The surface this binder covers is a sheet of β-strands, rich in hydrophobic side chains and glycines, with a positively charged loop at one edge. It belongs to a porin family protein from Woeseiaceae, and the binder is a helical miniprotein of 63 residues.

Target sequence: MKKIIPLIALSAISMPAMATDQNTFYGSLGGGAYRLKSDGFNETAPTMSILGGYNFTERFALEAAYTKLYDATGTIEGIDVNVDGNVWDLSTKWSIPMGKRFSPYGRIGWSYLDTRLSGTVDGITERVNVYDDAFSWAVGTGIKLNKRLALNGEYSRVLVNNADFDRMSLNLNYRFGSH

Starting binder sequence: SPSDYAYLMFGIRLMAGFALFILGIEITPENVDKMAERLIELIVAIQPDFQDELDELEEEEEN

Predicted complex (target, then binder):
Amino acid sequence: MKKIIPLIALSAISMPAMATDQNTFYGSLGGGAYRLKSDGFNETAPTMSILGGYNFTERFALEAAYTKLYDATGTIEGIDVNVDGNVWDLSTKWSIPMGKRFSPYGRIGWSYLDTRLSGTVDGITERVNVYDDAFSWAVGTGIKLNKRLALNGEYSRVLVNNADFDRMSLNLNYRFGSH
Amino acid sequence: SPSDYAYLMFGIRLMAGFALFILGIEITPENVDKMAERLIELIVAIQPDFQDELDELEEEEEN
């Protein structure tokens, strides 16, 4: 195990291609999958996301994201059940640059879920919107492609009651900023 | 840096795992390796000098 005791000092000394991300806006576009698991329902479906944020430093950012949840369809005791909706996230993102291109990170924040549940019994479909908000966390990593672009992969969980809500995503990140 | 190859390859393989999960493909060592190779090909298409850099980092780690 290597100790990176002066992570900041080591970065200043040993990083010959220091890219300064501080004080920059960024935006990302991407997709993935979500998994909703509750009693009798355990389904996975696609997502698409658009997000933006602000890097205060190369290690710390604020991020806002919108995620579309596409239909997840299952059957519970002969009843067709469908879920779709969207999620807004407001988060802090904490990154640890490791080498030139690898940048693992954690994200914590609050998620605002607007989900629609549909079920059909004897040809009659019932629909209800369920609104919830909860603490969420994520772990992921970025791979820098060039000075502006990075590919981010992320696993996230929203801590809602009575269900497991997991997300996995790949996002292409573009960093704005001066030269 | 001697560790940069290891970090980068771990990151690429982790990213491959994310991609496999999203696409609904079984996560196995063989599939991770195949997906990692495809990810490298895509990265090189966007940033052509990435392959040369990866080769240089691999040489540094081996020494």
């Amino acid at each position: 195990m290597k100790k990176i005791i002066p992570l900041i000092a080591l970065s200043a000394i040993s990083m010959p291609a220091m890219a300064t991300d501080q004080n920059t806006f960024y935006g990302s576009l991407g997709g993935g999958a979500y998994r909703l698991k509750s009693d009798g329902f355990n389904e996975t479906a696609p997502t698409m996301s658009i997000l933006g944020g602000y890097n205060f430093t190369e290690r710390f950012a604020l991020e806002a994201a919108y995620t579309k949840l596409y239909d997840a369809t299952g059957t519970i005791e002969g009843i067709d059940v469908n879920v779709d909706g969207n999620v807004w996230d407001l988060s802090t993102k904490w990154s640890i640059p490791m080498g030139k291109r690898f940048s693992p990170y954690g994200r914590i924040g609050w998620s605002y879920l607007d989900t629609r549940l549909s079920g059909t019994v004897d040809g009659i479909t019932e629909r209800v919107n369920v609104y919830d908000d909860a603490f969420s966390w994520a772990v992921g990593t970025g791979i820098k492609l060039n000075k502006r672009l990075a590919l981010n992969g992320e696993y996230s969980r929203v801590l809602v009651n009575n269900a497991d809500f997991d997300r996995m995503s790949l996002n292409l990140n573009y960093r704005f900023g001066s030269h | 840096s001697p560790s940069d190859y290891a970090y980068l390859m771990f990151g690429i393989r982790l990213m491959a795992g994310f991609a496999l999960f999203i696409l609904g493909i079984e996560i196995t060592p063989e599939n991770v390796d195949k997906m990692a190779e495809r990810l490298i090909e895509l990265i090189v298409a966007i940033q052509p000098d990435f392959q040369d850099e990866l080769d240089e980092l691999e040489e540094e780690e081996e020494n």

Every structure and effect described here is a model's prediction, untested by experiment. Each round is compared with the baseline, the best design so far.

In round 1, binder L8 contacts target R101 and I143, and binder F21 rests on target M168, both from the first helix. What does L8V/F21W do?

Prediction: Binding is essentially unchanged, and the starting design remains the baseline. V8 keeps R101 but loses I143, while W21 adds target A33 and R35. The changes may offset each other, or neither may matter much.

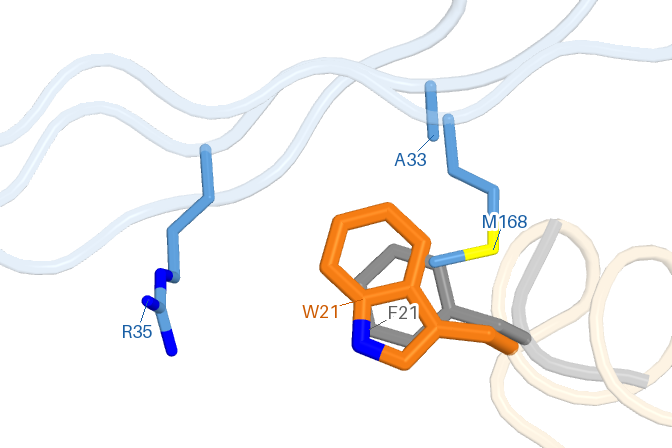
F21W near target A33, R35 and M168, with the old side chain gray, the new one orange and target residues blue. These views use one predicted model apiece and draw its polar contacts as dashes; a bond that most other predictions lack is treated as absent in the text.

Round 2 replaces the binder's F21 ring, which lies on target M168, with a flexible chain. How does F21M fare?

Prediction: The substitution is expected to enhance affinity and joins the baseline. M21 still contacts M168, perhaps fitting it more easily than a ring. Elsewhere, binder I12 reaches target I143 as L8 leaves it, and binder Q47 gains a hydrogen bond to target N146.

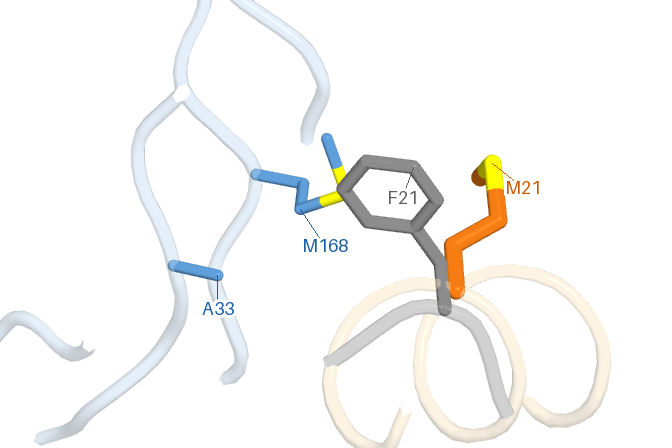
F21M with target A33 and M168.

Binder M21 now contacts target M168, and Q47, in a binder loop, hydrogen-bonds to target N146. What follows from M21F/Q47K in round 3?

Prediction: The predicted effect is strongly negative. F21 still meets M168, but K47 loses the hydrogen bond and sits near the positive target R101. Charge repulsion probably compounds the cost of undoing round 2.

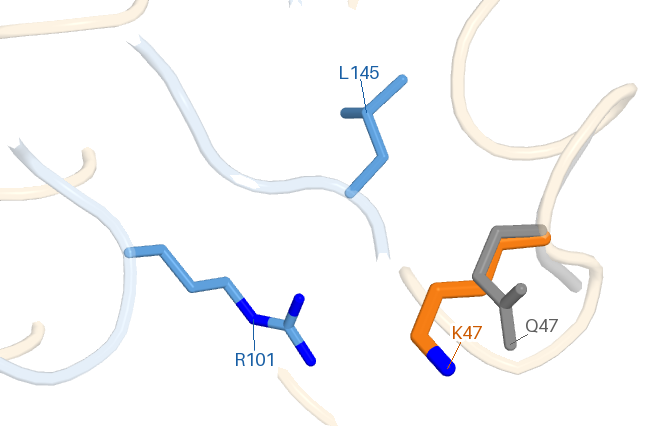
Q47K with target R101 and L145, the old binder superimposed on the new pose.

Near the start of the first helix, binder D4 only grazes target G99 and K100. Does D4T, in round 4, matter?

Prediction: It is expected to hurt. T4 has no lasting contact with the target, and binder Q47 loses its hydrogen bond. A negative charge near K100 may be useful even without close packing.

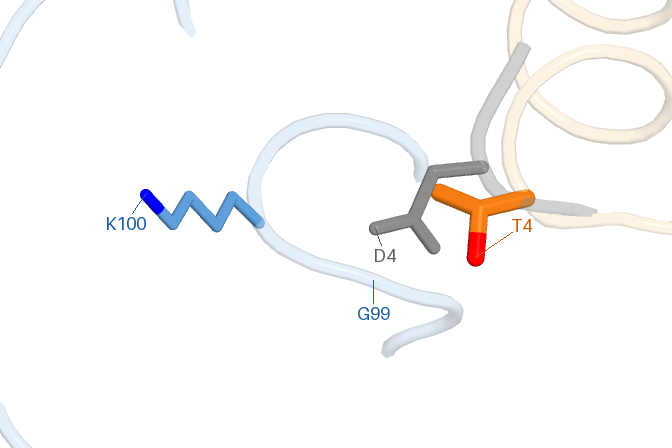
D4T with target G99 and K100.

Binder A19 lightly touches target L170, while binder I22 lies against G32, M168, S169 and L170. What happens in round 5 with A19G/I22S?

Prediction: Predicted binding is sharply reduced. G19 stays at the margin of L170, and S22 only skims the sheet. Lost hydrophobic packing and a helix loosened by glycine are both plausible causes.

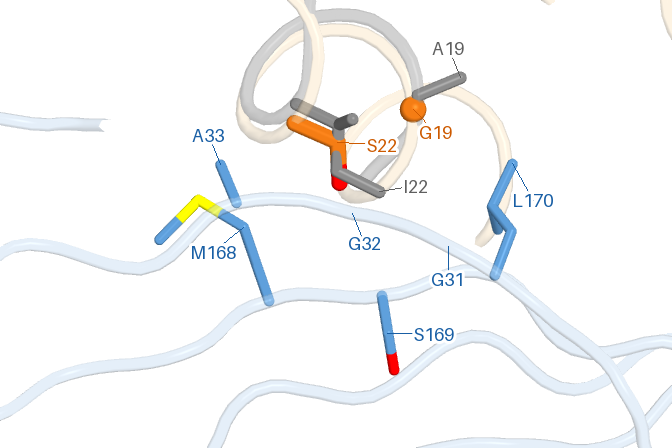
A19G/I22S with target G31, G32, A33, M168, S169 and L170.

In round 6, binder F10 leans on target F102, and binder L14 on target T141. What comes of F10I/L14N?

Prediction: The pair is predicted to impair binding. I10 retains F102, but N14 makes only glancing contact with F102 and T141. Losing the ring or introducing a polar amide could each be responsible.

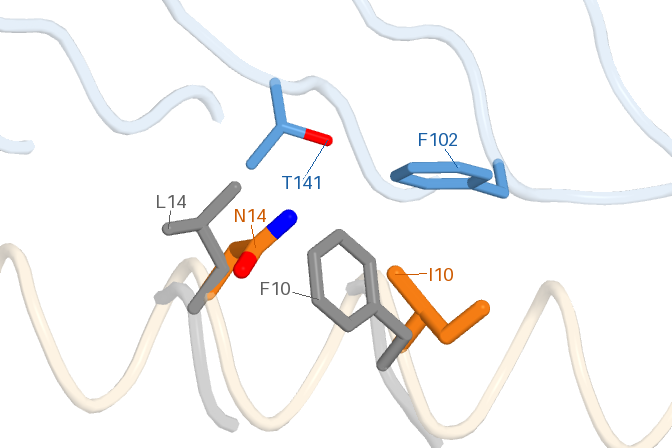
F10I/L14N with target F102 and T141.

Round 7 adds just a hydroxyl to the binder ring that meets target F102. What is the effect of F10Y?

Prediction: The predicted effect is negative. Y10 still contacts F102, while binder E53 loses its salt bridge to target K100. The hydroxyl may suit this nonpolar spot poorly, though the local contacts give no clear explanation.

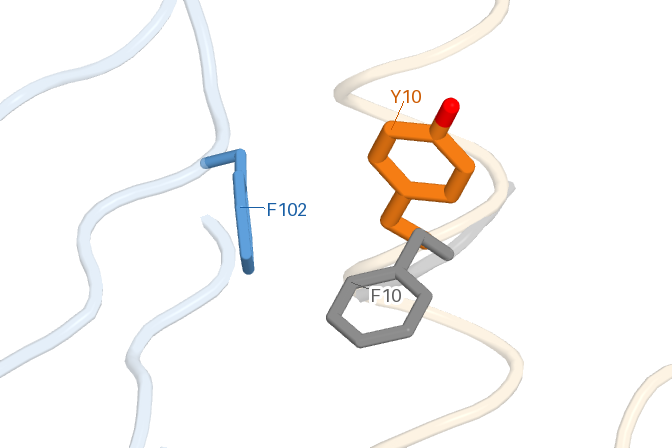
F10Y with target F102.

On the binder's third helix, F50 contacts target R101, and E53 forms salt bridges with K100 and R101. How does round 8, F50W/E53R, turn out?

Prediction: These substitutions are expected to reduce affinity. W50 moves to target L145, and R53 puts a positive charge beside R101. Trading attraction for repulsion is a likely cause, but the bulkier ring may contribute.

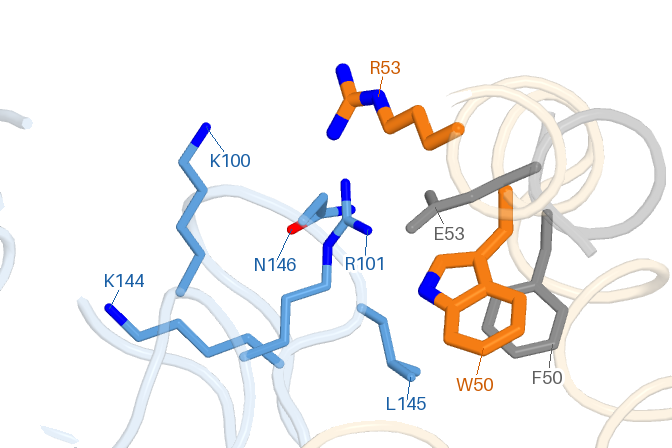
F50W/E53R with target K100, R101, K144, L145 and N146.

Binder F18 covers target G140, G153 and E154, and I46, on the binder's second helix, meets target L145. What does F18K/I46V bring in round 9?

Prediction: It is expected to hurt badly. K18 contacts G153 and E154 without forming a salt bridge, and V46 leaves L145, merely brushing L149. Glycines expose flat backbone that probably suits a ring better than lysine, although the shorter V46 may share the blame.

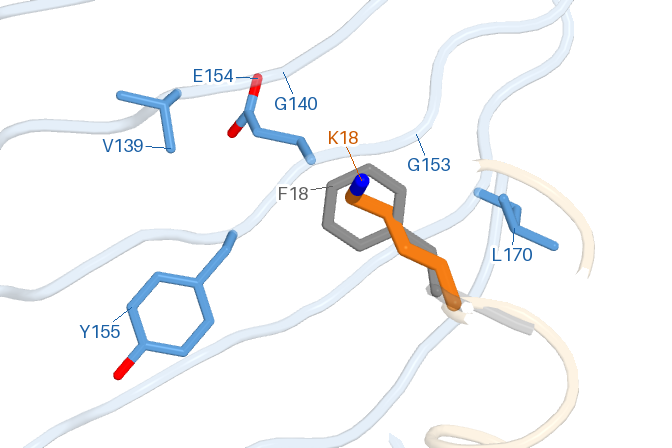
F18K with target V139, G140, G153, E154, Y155 and L170.

Round 10 returns to binder L8, which lies against target R101. What does L8M do?

Prediction: Predicted binding is reduced. M8 keeps R101, but binder I12 loses target I143 and binder Q47 its hydrogen bond. Methionine may shift the helix's seating, though its own contacts do not reveal why.

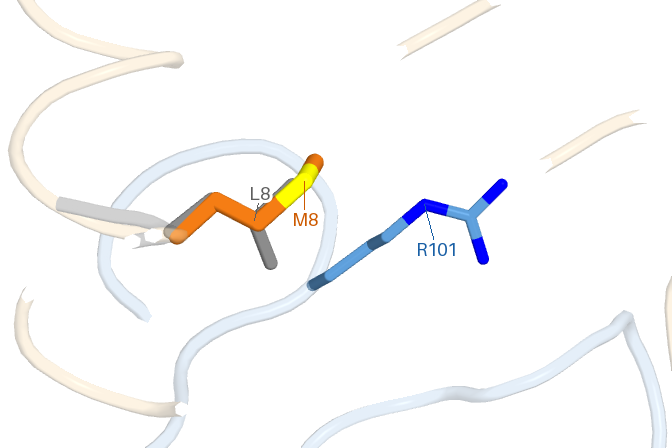
L8M with target R101, the old binder superimposed on the new pose.

Binder A19 sits at the fringe of target L170, and I22 spans target G32 and M168 through L170. What should we expect of A19F/I22L in round 11?

Prediction: The combination is predicted to impair binding. F19 reaches L151 and L170, and L22 keeps isoleucine's partners. However, binder I12, M15 and F18 lose target I143, L170 and G140, respectively, so the new side chains may gain their footing at their neighbors' expense.

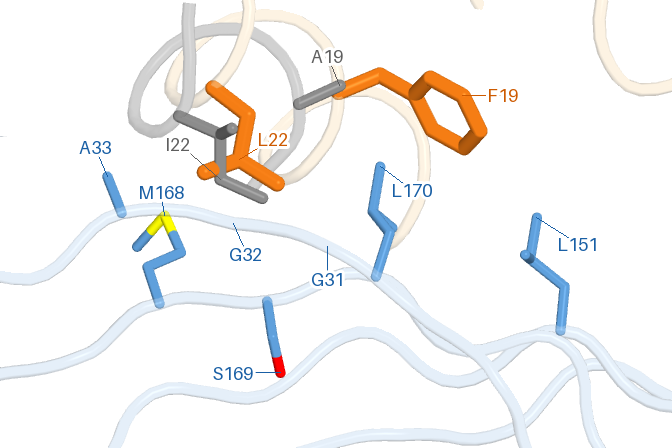
A19F/I22L with target G31, G32, A33, L151, M168, S169 and L170.

Binder G11 faces target F102, T141 and I143, scarcely touching them. What happens when round 12 gives it a side chain, with G11M?

Prediction: The predicted effect is severely negative, and the model cannot place the binder with confidence. There are no reliable new contacts to read, but the helix may lie too close to the sheet here to admit methionine.

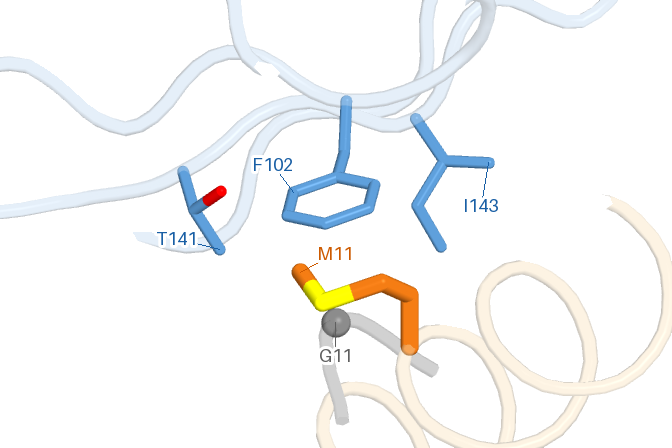
G11M with target F102, T141 and I143.

Round 13 lengthens binder D4, on the outskirts of target G99 and K100, while keeping its charge. How does D4E compare?

Prediction: Predicted binding is about the same, so the baseline stands. E4 contacts K100 and hydrogen-bonds to its backbone, but binder E53 loses its salt bridge there. Together with D4T, this suggests that charge matters more than length.

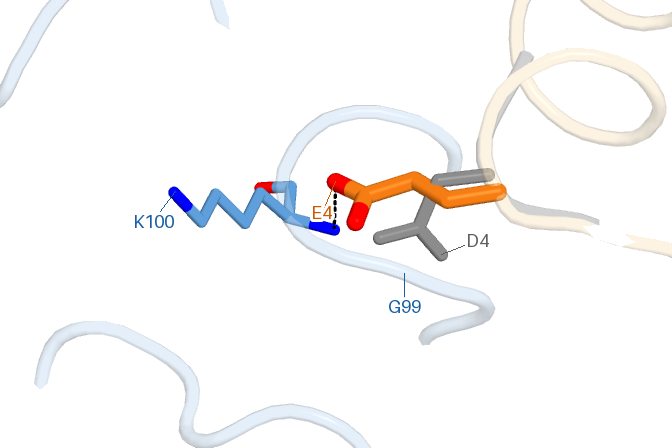
D4E with target G99 and K100.

At the center of the interface, binder M15 contacts target T141, I143, L151, N152, G153 and L170. What does M15I do in round 14?

Prediction: It is predicted to improve binding and is carried forward. I15 gives up G153 and L170 but keeps the rest. Binder L8 regains target I143, and D4 hydrogen-bonds to the K100 backbone, although binder I22, I46 and F50 each lose a partner. The compact, branched side chain may seat the helix better.

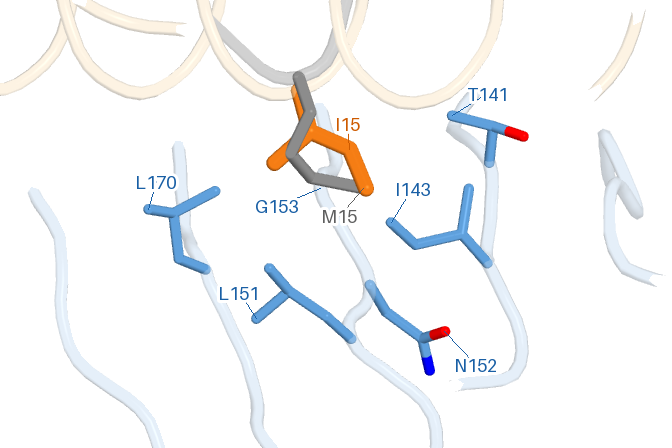
M15I with target T141, I143, L151, N152, G153 and L170.

In this baseline, binder Q47 hydrogen-bonds to target N146, and binder E53 forms a salt bridge with target R101. What results from Q47A/E53D in round 15?

Prediction: The pair is expected to help and becomes the baseline. A47 trades the hydrogen bond for contact with target L145, which binder I46 also regains. D53 keeps the salt bridge and also packs against R101. Shorter side chains may allow a closer fit, but neither substitution can be credited alone.

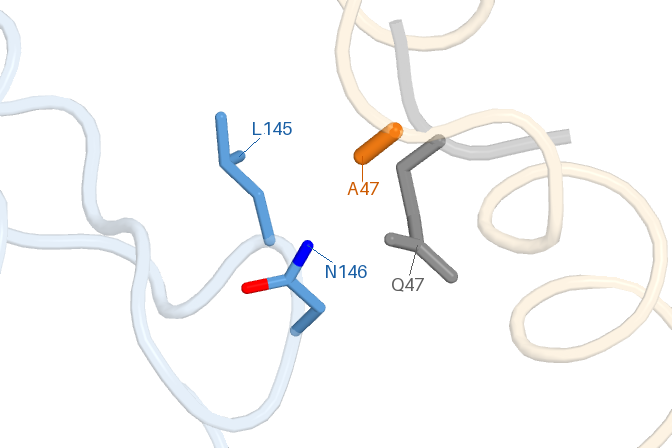
Q47A with target L145 and N146.

The best design overall carries M15I/F21M/Q47A/E53D. Its predicted binding is far better than the starting design's, and its interface is modelled with confidence.

Final binder sequence: SPSDYAYLMFGIRLIAGFALMILGIEITPENVDKMAERLIELIVAIAPDFQDDLDELEEEEEN

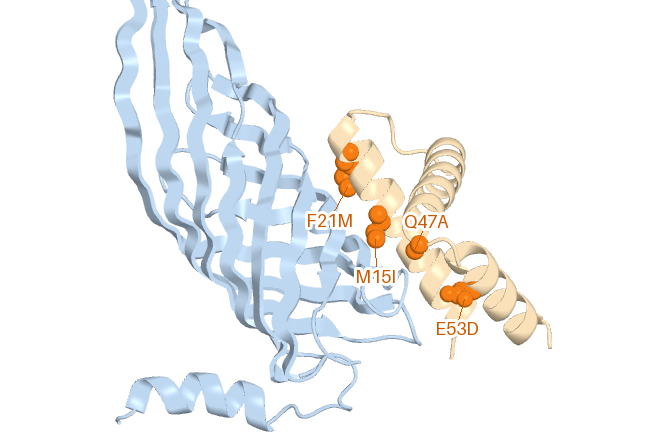
The final complex, with the target pale blue, the binder pale orange and side chains that differ from the start as orange spheres.

What, then, does this target want? The predictions favor a hydrophobic first helix lying close along the sheet. Binder Y7 and F10 meet target F102, L8 reaches R101 and I143, and L14 and a compact I15 cover T141. Farther along, the F18 ring lies over G153 to Y155, and a flexible M21 and a branched I22 meet M168. Binder I43, I46, A47 and F50 gather around target L145, where the hydrogen bond to neighboring N146 appears dispensable. At the basic loop, the predictions favor acidic side chains, with binder D4 pairing with target K100 and D53 with R101.

They argue for keeping glycine at binder position 11 and avoiding methionine at 8 and tyrosine at 10. Less certainly, because these changes came in pairs, they disfavor positive charge at 47 or 53, polar or charged residues at 14, 18 or 22, and either glycine or a bulky ring at 19. Throughout, how well a side chain fits appears to matter more than how many target residues it reaches.